The target is the bacterial CRISPR system Cms protein Csm2: MKMDKDSSLKLANKLSEDAKKIAQLWEGERGASKNKIRKFFSEFRRIERVYKNGGSTDESFYRILPQLKLIISKVYYDSQRSGNSLPMSIKSFFEKEIKSISVKEDFEEFMLYFEAILGFANLKN

The starting binder is a nanobody, numbered sequentially along its chain: EVQLVESGGGLVQPGGSLRLSCAASGVSFEILFAGWFRQAPGKGREFVATHRDAGNSARTNYADSVKGRFTISRDNAGNSVYLQMNSLRAEDTAVYYCLFLLRPLSEDGFGKLYWGQGTQVTVSS

This is the structural model for those sequences.
Amino acid sequence: MKMDKDSSLKLANKLSEDAKKIAQLWEGERGASKNKIRKFFSEFRRIERVYKNGGSTDESFYRILPQLKLIISKVYYDSQRSGNSLPMSIKSFFEKEIKSISVKEDFEEFMLYFEAILGFANLKN
Amino acid sequence: EVQLVESGGGLVQPGGSLRLSCAASGVSFEILFAGWFRQAPGKGREFVATHRDAGNSARTNYADSVKGRFTISRDNAGNSVYLQMNSLRAEDTAVYYCLFLLRPLSEDGFGKLYWGQGTQVTVSS
Repeated sequence: MKMDKDSSLKLANKLSEDAKKIAQLWEGERGASKNKIRKFFSEFRRIERVYKNGGSTDESFYRILPQLKLIISKVYYDSQRSGNSLPMSIKSFFEKEIKSISVKEDFEEFMLYFEAILGFANLKN
Repeated sequence: EVQLVESGGGLVQPGGSLRLSCAASGVSFEILFAGWFRQAPGKGREFVATHRDAGNSARTNYADSVKGRFTISRDNAGNSVYLQMNSLRAEDTAVYYCLFLLRPLSEDGFGKLYWGQGTQVTVSS
């Protein structure tokens, strides 16, 4: 088990200062479409719902992990087919964050982080 | 505008108990993440306890220094979070801050992080 005080303080900073910084970066990006980013958030929320309905256990996490990793491919594939693709910085953000998810707590914290970024961001349609 | 209101602080003798509460005012919301942090004079802010929902259960974390003495809890009906502090010691003297990641129940709302203003806890003979 990770050291609780370091992990919890890092999470608080991630949900506040780090989320604000990412939100500001996304606001400055051409093609950071509110609708596209919300669509991917909805895909993560669907996966999260399945995970929670399975009891939020290690088993339920490993059952949804393949779908979670497949979102990386969906992010890159969707932009190749669309004239209004997401910026590479945002695609790289999803790839980095998803690759960092190895245990259920990582996924739970990522969902909070992504939510906080969207809570700070004033994105365009 | 959302405001966090802490209460329950005060002066208490060693071995005594206090119950801190934190309530968010404003429109309807969901608490995605809650925490208690504290800051003693001359020290940095440190983690005390955190709470988040994890399917049919909650994930709680405690600093090693408070495990077995402090309990974080939540009243979903009142949208309040509590910190029950038992067997208080002089080293628990600090300003205690609550932290919420709140999602408004509106259709376009995402979570935003809010800090409370703090409540003083003093443990002294």

All structures and binding effects described here are computed, not measured.

## Design 1

The binder takes lysine in place of Leu32 (CDR1) and asparagine in place of Arg103 (CDR3). Binding is predicted to be impaired. Both positions face target Glu115. Lys32 turns a packing contact into a salt bridge but sits near the target's positive Arg45, while Asn103 trades a salt bridge for a hydrogen bond. Moving the charge may be a poor exchange.

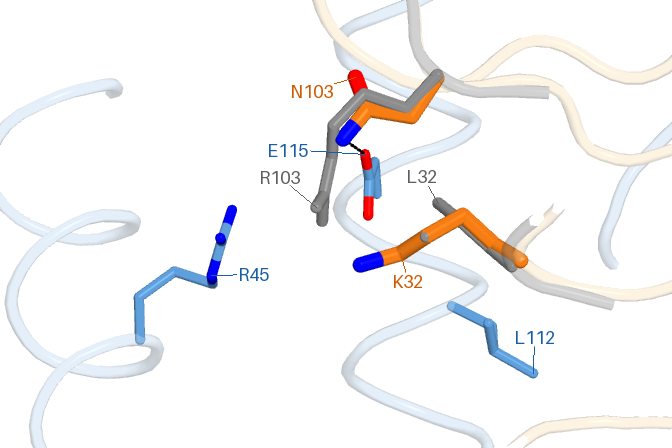
Positions 32 and 103 near target Arg45 and Glu115, with old side chains gray, new ones orange and target residues blue. Here and below, any dashes link polar atoms that lie close in one sampled model; the discussion ignores those that don't recur across predictions.

## Design 2

Putting serine in place of Gly109, arginine in place of Lys112 and threonine in place of Leu113, all in CDR3, should tighten predicted binding. Arg112 keeps the contact with target Gly119 and reaches Phe120. Thr113 still lies against target Leu15 and Ser16, also touches Phe120, and hydrogen-bonds to the Leu15 backbone, which leucine's side chain cannot do. Ser109 makes no lasting contact. All three carry forward in the new parent sequence.

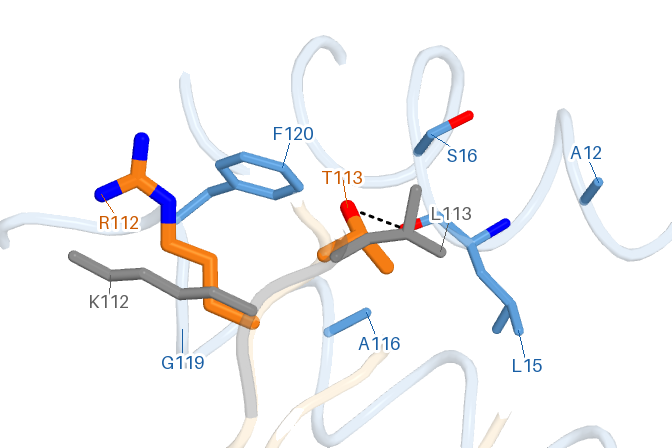
Arginine at 112 and threonine at 113, with target Leu15, Ser16, Gly119 and Phe120.

## Design 3

Relative to the parent sequence, a binder with serine in place of Arg52 (CDR2) and leucine in place of Phe110 (CDR3) probably binds far worse. It cannot be placed reliably on the target. Arg52 pairs with target Glu108 in the parent, and Phe110 rests against target Arg38, Phe41 and Leu118, so shrinking both may loosen separate anchors.

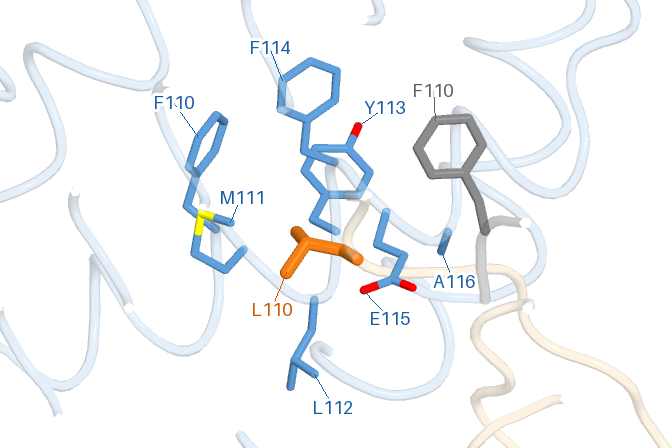
Leucine at binder position 110, overlaid on the parent's pose, with target residues 110 to 116.

## Design 4

With phenylalanine in place of Arg52, leucine in place of Asn56 (CDR2) and leucine in place of Thr113, the binder is expected to underperform the parent sequence. Phe52 touches target Glu108 but offers its charge no partner. Leu113 gives up the hydrogen bond to target Leu15 and the contact with Phe120, while Leu56 only grazes the target. The lost polar bonds are a plausible cause.

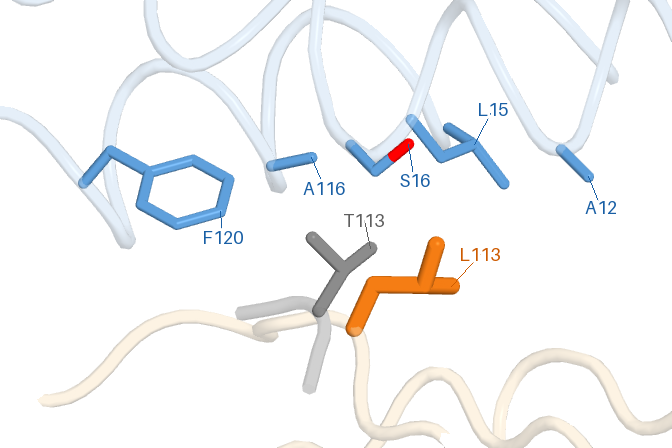
Leucine at 113, with target Leu15, Ser16 and Phe120.

## Design 5

The binder bearing glycine in place of Arg52, threonine in place of Leu99 (CDR3) and leucine in place of Phe110 falls far behind the parent sequence in the predictions. No dependable complex emerges. It repeats the trimming of design 3 and also shortens the side chain covering target Ala12, so the blame cannot be assigned.

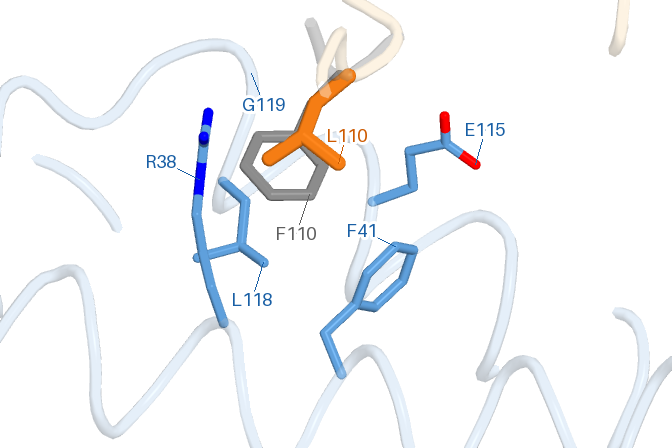
Leucine at 110, with target Arg38, Phe41 and Leu118.

## Design 6

Next come leucine in place of Phe33 (CDR1), serine in place of Asn56 and tyrosine in place of Gly111 (CDR3). Predicted binding is severely impaired, and the binder's position is uncertain. In the parent, Phe33 covers target Leu11 and Leu15, Asn56 has no steady partner, and the Gly111 backbone hydrogen-bonds to target Glu115. A ring may not fit where the backbone approaches so closely.

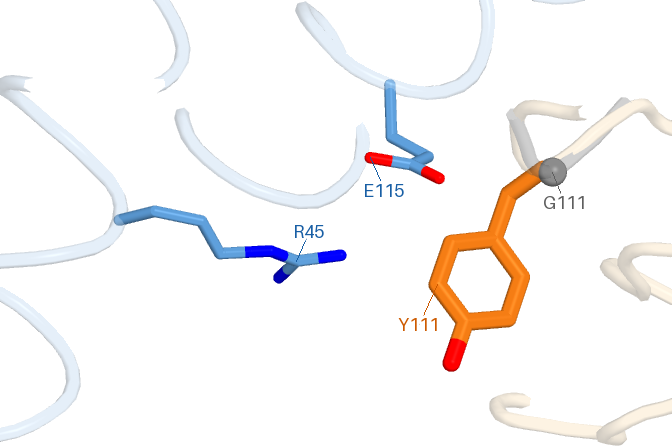
Tyrosine at 111, with target Arg45 and Glu115.

## Design 7

Introducing arginine in place of Leu101 (CDR3) should make binding much weaker, according to the model. Leu101 nestles against target Leu112 and Ala116. Arginine gains a salt bridge and a hydrogen bond with target Glu115 but leaves Leu112, and binder Arg52 loses its bridge to target Glu108. New polar bonds apparently cannot repay putting a charge on this hydrophobic patch.

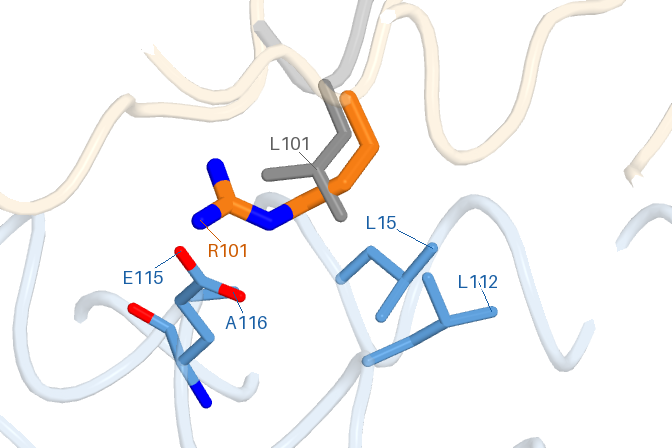
Arginine at 101, with target Leu112, Glu115 and Ala116.

## Design 8

Compared with the parent sequence, serine in place of Asp108 (CDR3) plus phenylalanine in place of Gly111 probably binds far worse. The model finds no convincing arrangement. Serine cannot reproduce Asp108's salt bridge to target Arg38, and position 111 again receives a ring, which may crowd target Glu115.

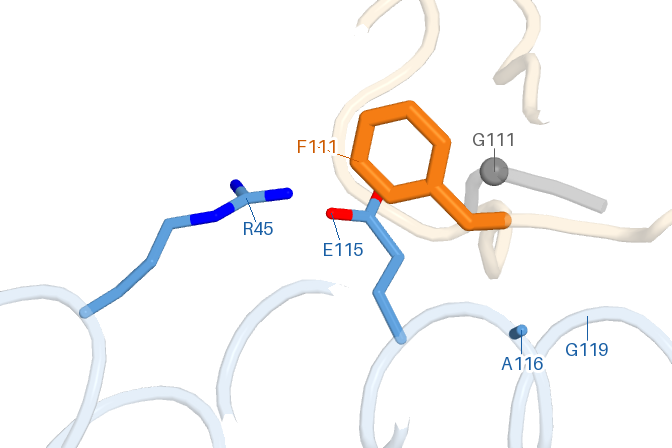
Phenylalanine at 111, overlaid on the parent's pose, with target Arg45, Glu115 and Gly119.

## Design 9

With serine in place of Ala54 (CDR2) and tyrosine in place of Phe110, the binder is expected to track the parent sequence closely. Ser54 gains a hydrogen bond to target Glu108. Tyr110 keeps the ring's contacts and adds a hydrogen bond to target Arg38. These additions bring no clear benefit, and neither substitution is retained here.

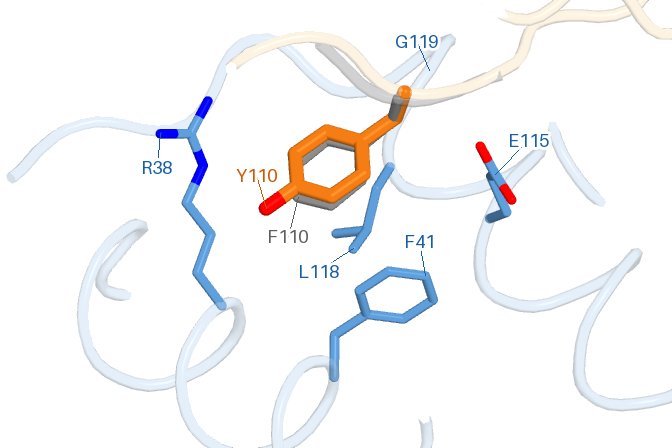
Tyrosine at 110, with target Arg38, Phe41 and Leu118.

## Design 10

The binder bearing alanine in place of Arg59 (CDR2), histidine in place of Arg103 and leucine in place of Phe110 greatly underperforms the parent sequence in the predictions. Ala59 abandons salt bridges to target Glu105 and Glu108, and His103 hydrogen-bonds to target Glu115 where arginine paired with its charge. Leu110 keeps the same neighbors as phenylalanine, so the lost bridges are the more visible explanation.

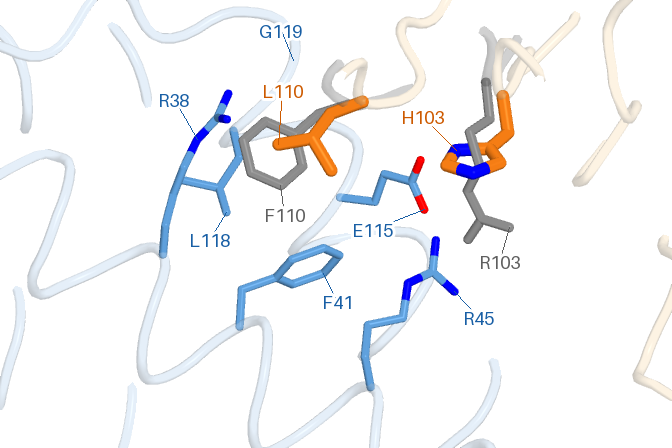
Leucine at 110 and histidine at 103, with target Arg38, Phe41 and Glu115.

## Design 11

This variant has tyrosine in place of Phe33 and tyrosine in place of Phe110. Its predicted binding is improved. Tyr33 still covers target Leu11 and Leu15, while Tyr110 hydrogen-bonds to target Arg38 and also touches Glu115. Since Tyr110 gave no net gain alongside Ser54, the contacts do not settle which substitution helps. Both enter the parent sequence.

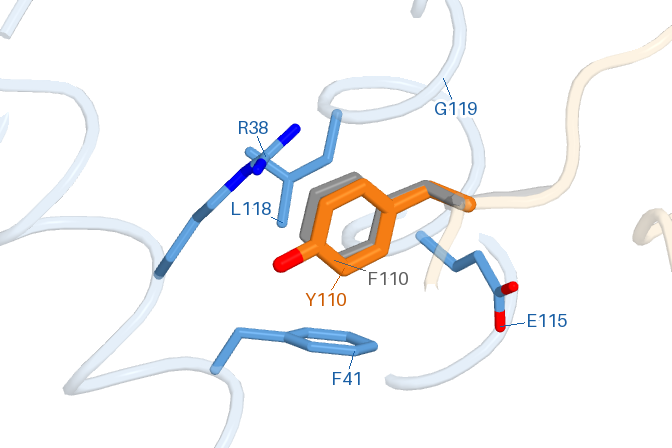
Tyrosine at 110, with target Arg38, Phe41, Glu115 and Leu118.

## Design 12

Adding tyrosine in place of Arg52 is expected to make binding tighter. Arginine's salt bridges to target Glu108 and Glu109 give way to a ring that lies against both and reaches target Leu112, with a hydrogen bond to Glu108. The binder's Ala54 backbone also bonds to target Ser56. Tyrosine seems to suit this border between acidic and hydrophobic surface by both packing and donating a hydrogen bond. This becomes the parent sequence.

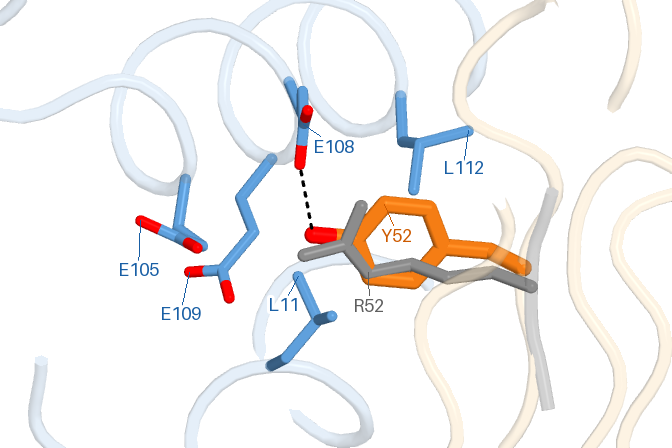
Tyrosine at 52, with target Glu108, Glu109 and Leu112.

## Design 13

Relative to the parent sequence, tryptophan in place of Leu101 probably binds about the same. The ring stays on target Leu112 and hydrogen-bonds to its backbone, but shifts from Ala116 to Glu115. Binder Ser57 gains hydrogen bonds as Tyr52 loses its bond to target Glu108. Unlike arginine, a large hydrophobic residue appears tolerable here. Leucine stays.

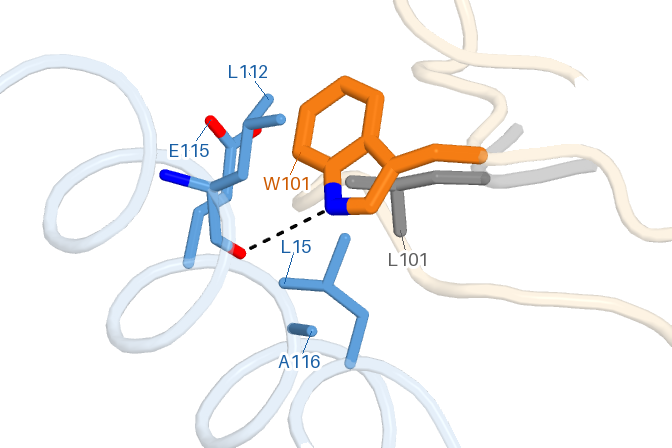
Tryptophan at 101, with target Leu112, Glu115 and Ala116.

## Design 14

With leucine in place of Tyr33, proline in place of Gly55 (CDR2) and glycine in place of Arg59, the binder is predicted to trail the parent sequence badly. Its placement is unreliable. The substitutions remove the ring over target Leu11, Leu15 and Leu112 and the salt bridges to target Glu105 and Glu108. Proline may also distort a loop at the interface's edge.

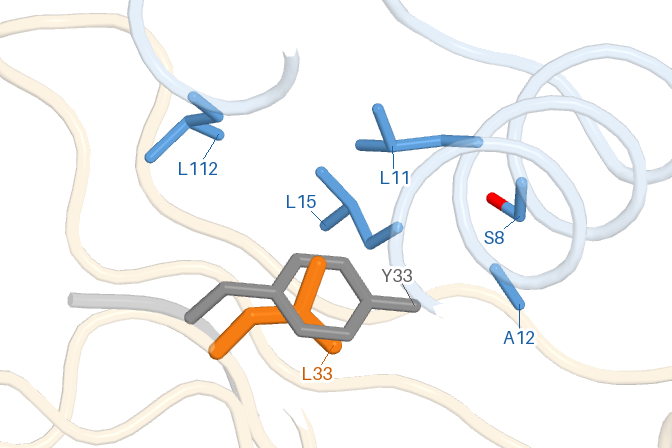
Leucine at 33, with target Leu11, Leu15 and Leu112.

## Design 15

The binder bearing tyrosine in place of Asp108 performs like the parent sequence in the predictions. By now Asp108 only brushes target Arg38, and tyrosine does likewise. The earlier salt bridge therefore seems dispensable in this background. Aspartate is kept.

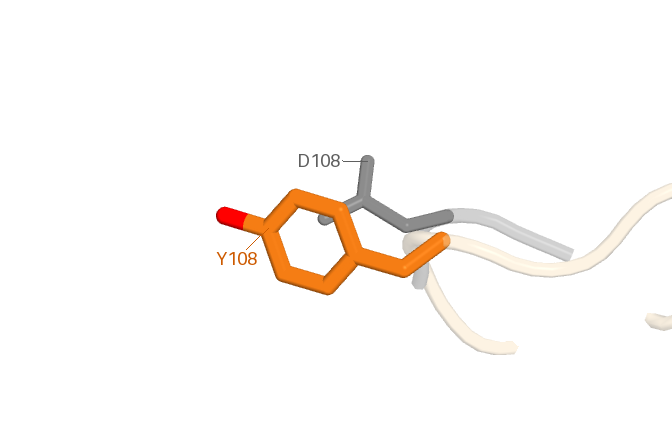
Tyrosine at 108, with no target residue near enough to draw.

## Design 16

Here the binder has tyrosine in place of Leu32, valine in place of Tyr33 and lysine in place of Arg59. Predicted binding is greatly impaired, with no trustworthy complex. Tyr32 adds bulk where leucine meets target Glu115, and Val33 removes a ring from the target's leucines. Lys59 keeps the charge but may not match arginine's bonds to target Ser56, Glu105 and Glu108. Any of these could contribute.

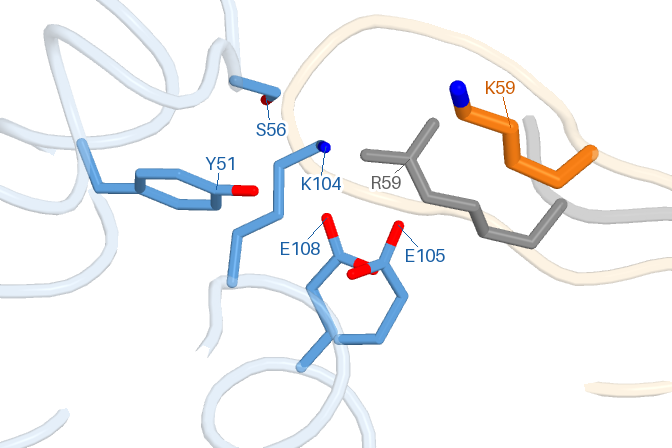
Lysine at 59, overlaid on the parent's pose, with target Ser56, Glu105 and Glu108.

## The resulting binder

Design 12 is the best overall, predicted to bind far better than the start: EVQLVESGGGLVQPGGSLRLSCAASGVSFEILYAGWFRQAPGKGREFVATHYDAGNSARTNYADSVKGRFTISRDNAGNSVYLQMNSLRAEDTAVYYCLFLLRPLSEDSYGRTYWGQGTQVTVSS

It carries Tyr33, Tyr52, Ser109, Tyr110, Arg112 and Thr113, and its interface is modelled with confidence.

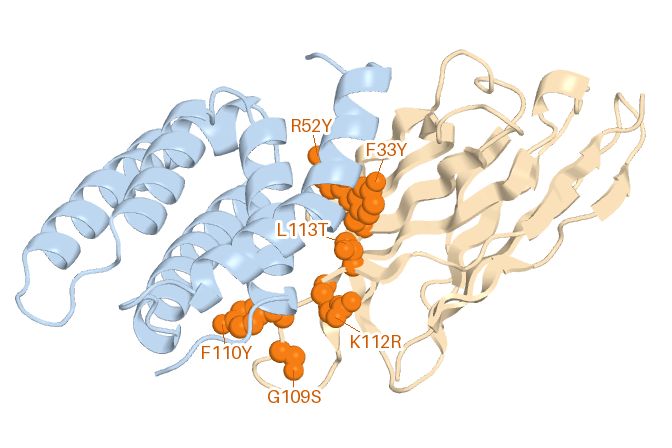
The final complex, with the target pale blue, the binder pale orange and substituted side chains as orange spheres.

The predictions favor covering the target's hydrophobic helical surface with an aromatic residue at binder position 33, over Leu11 and Leu15, and an uncharged, hydrophobic one at 101, over Leu112. Where that surface meets charged residues, they favor tyrosine, at 52 against target Glu108 and at 110 against target Arg38 and Phe41. Of the retained substitutions, only Tyr52 is tested alone.

They also favor keeping binder Arg59 and Arg103 opposite the target's glutamates, Gly111 close to target Glu115, and Arg112 and Thr113 by target Phe120 and Leu15. Binder position 108 looks permissive.

Arginine at 101 is the clearest thing to avoid. Rings at 111 and smaller side chains at 33, 52, 59 or 110 also accompany large predicted losses, though always in combination with other substitutions.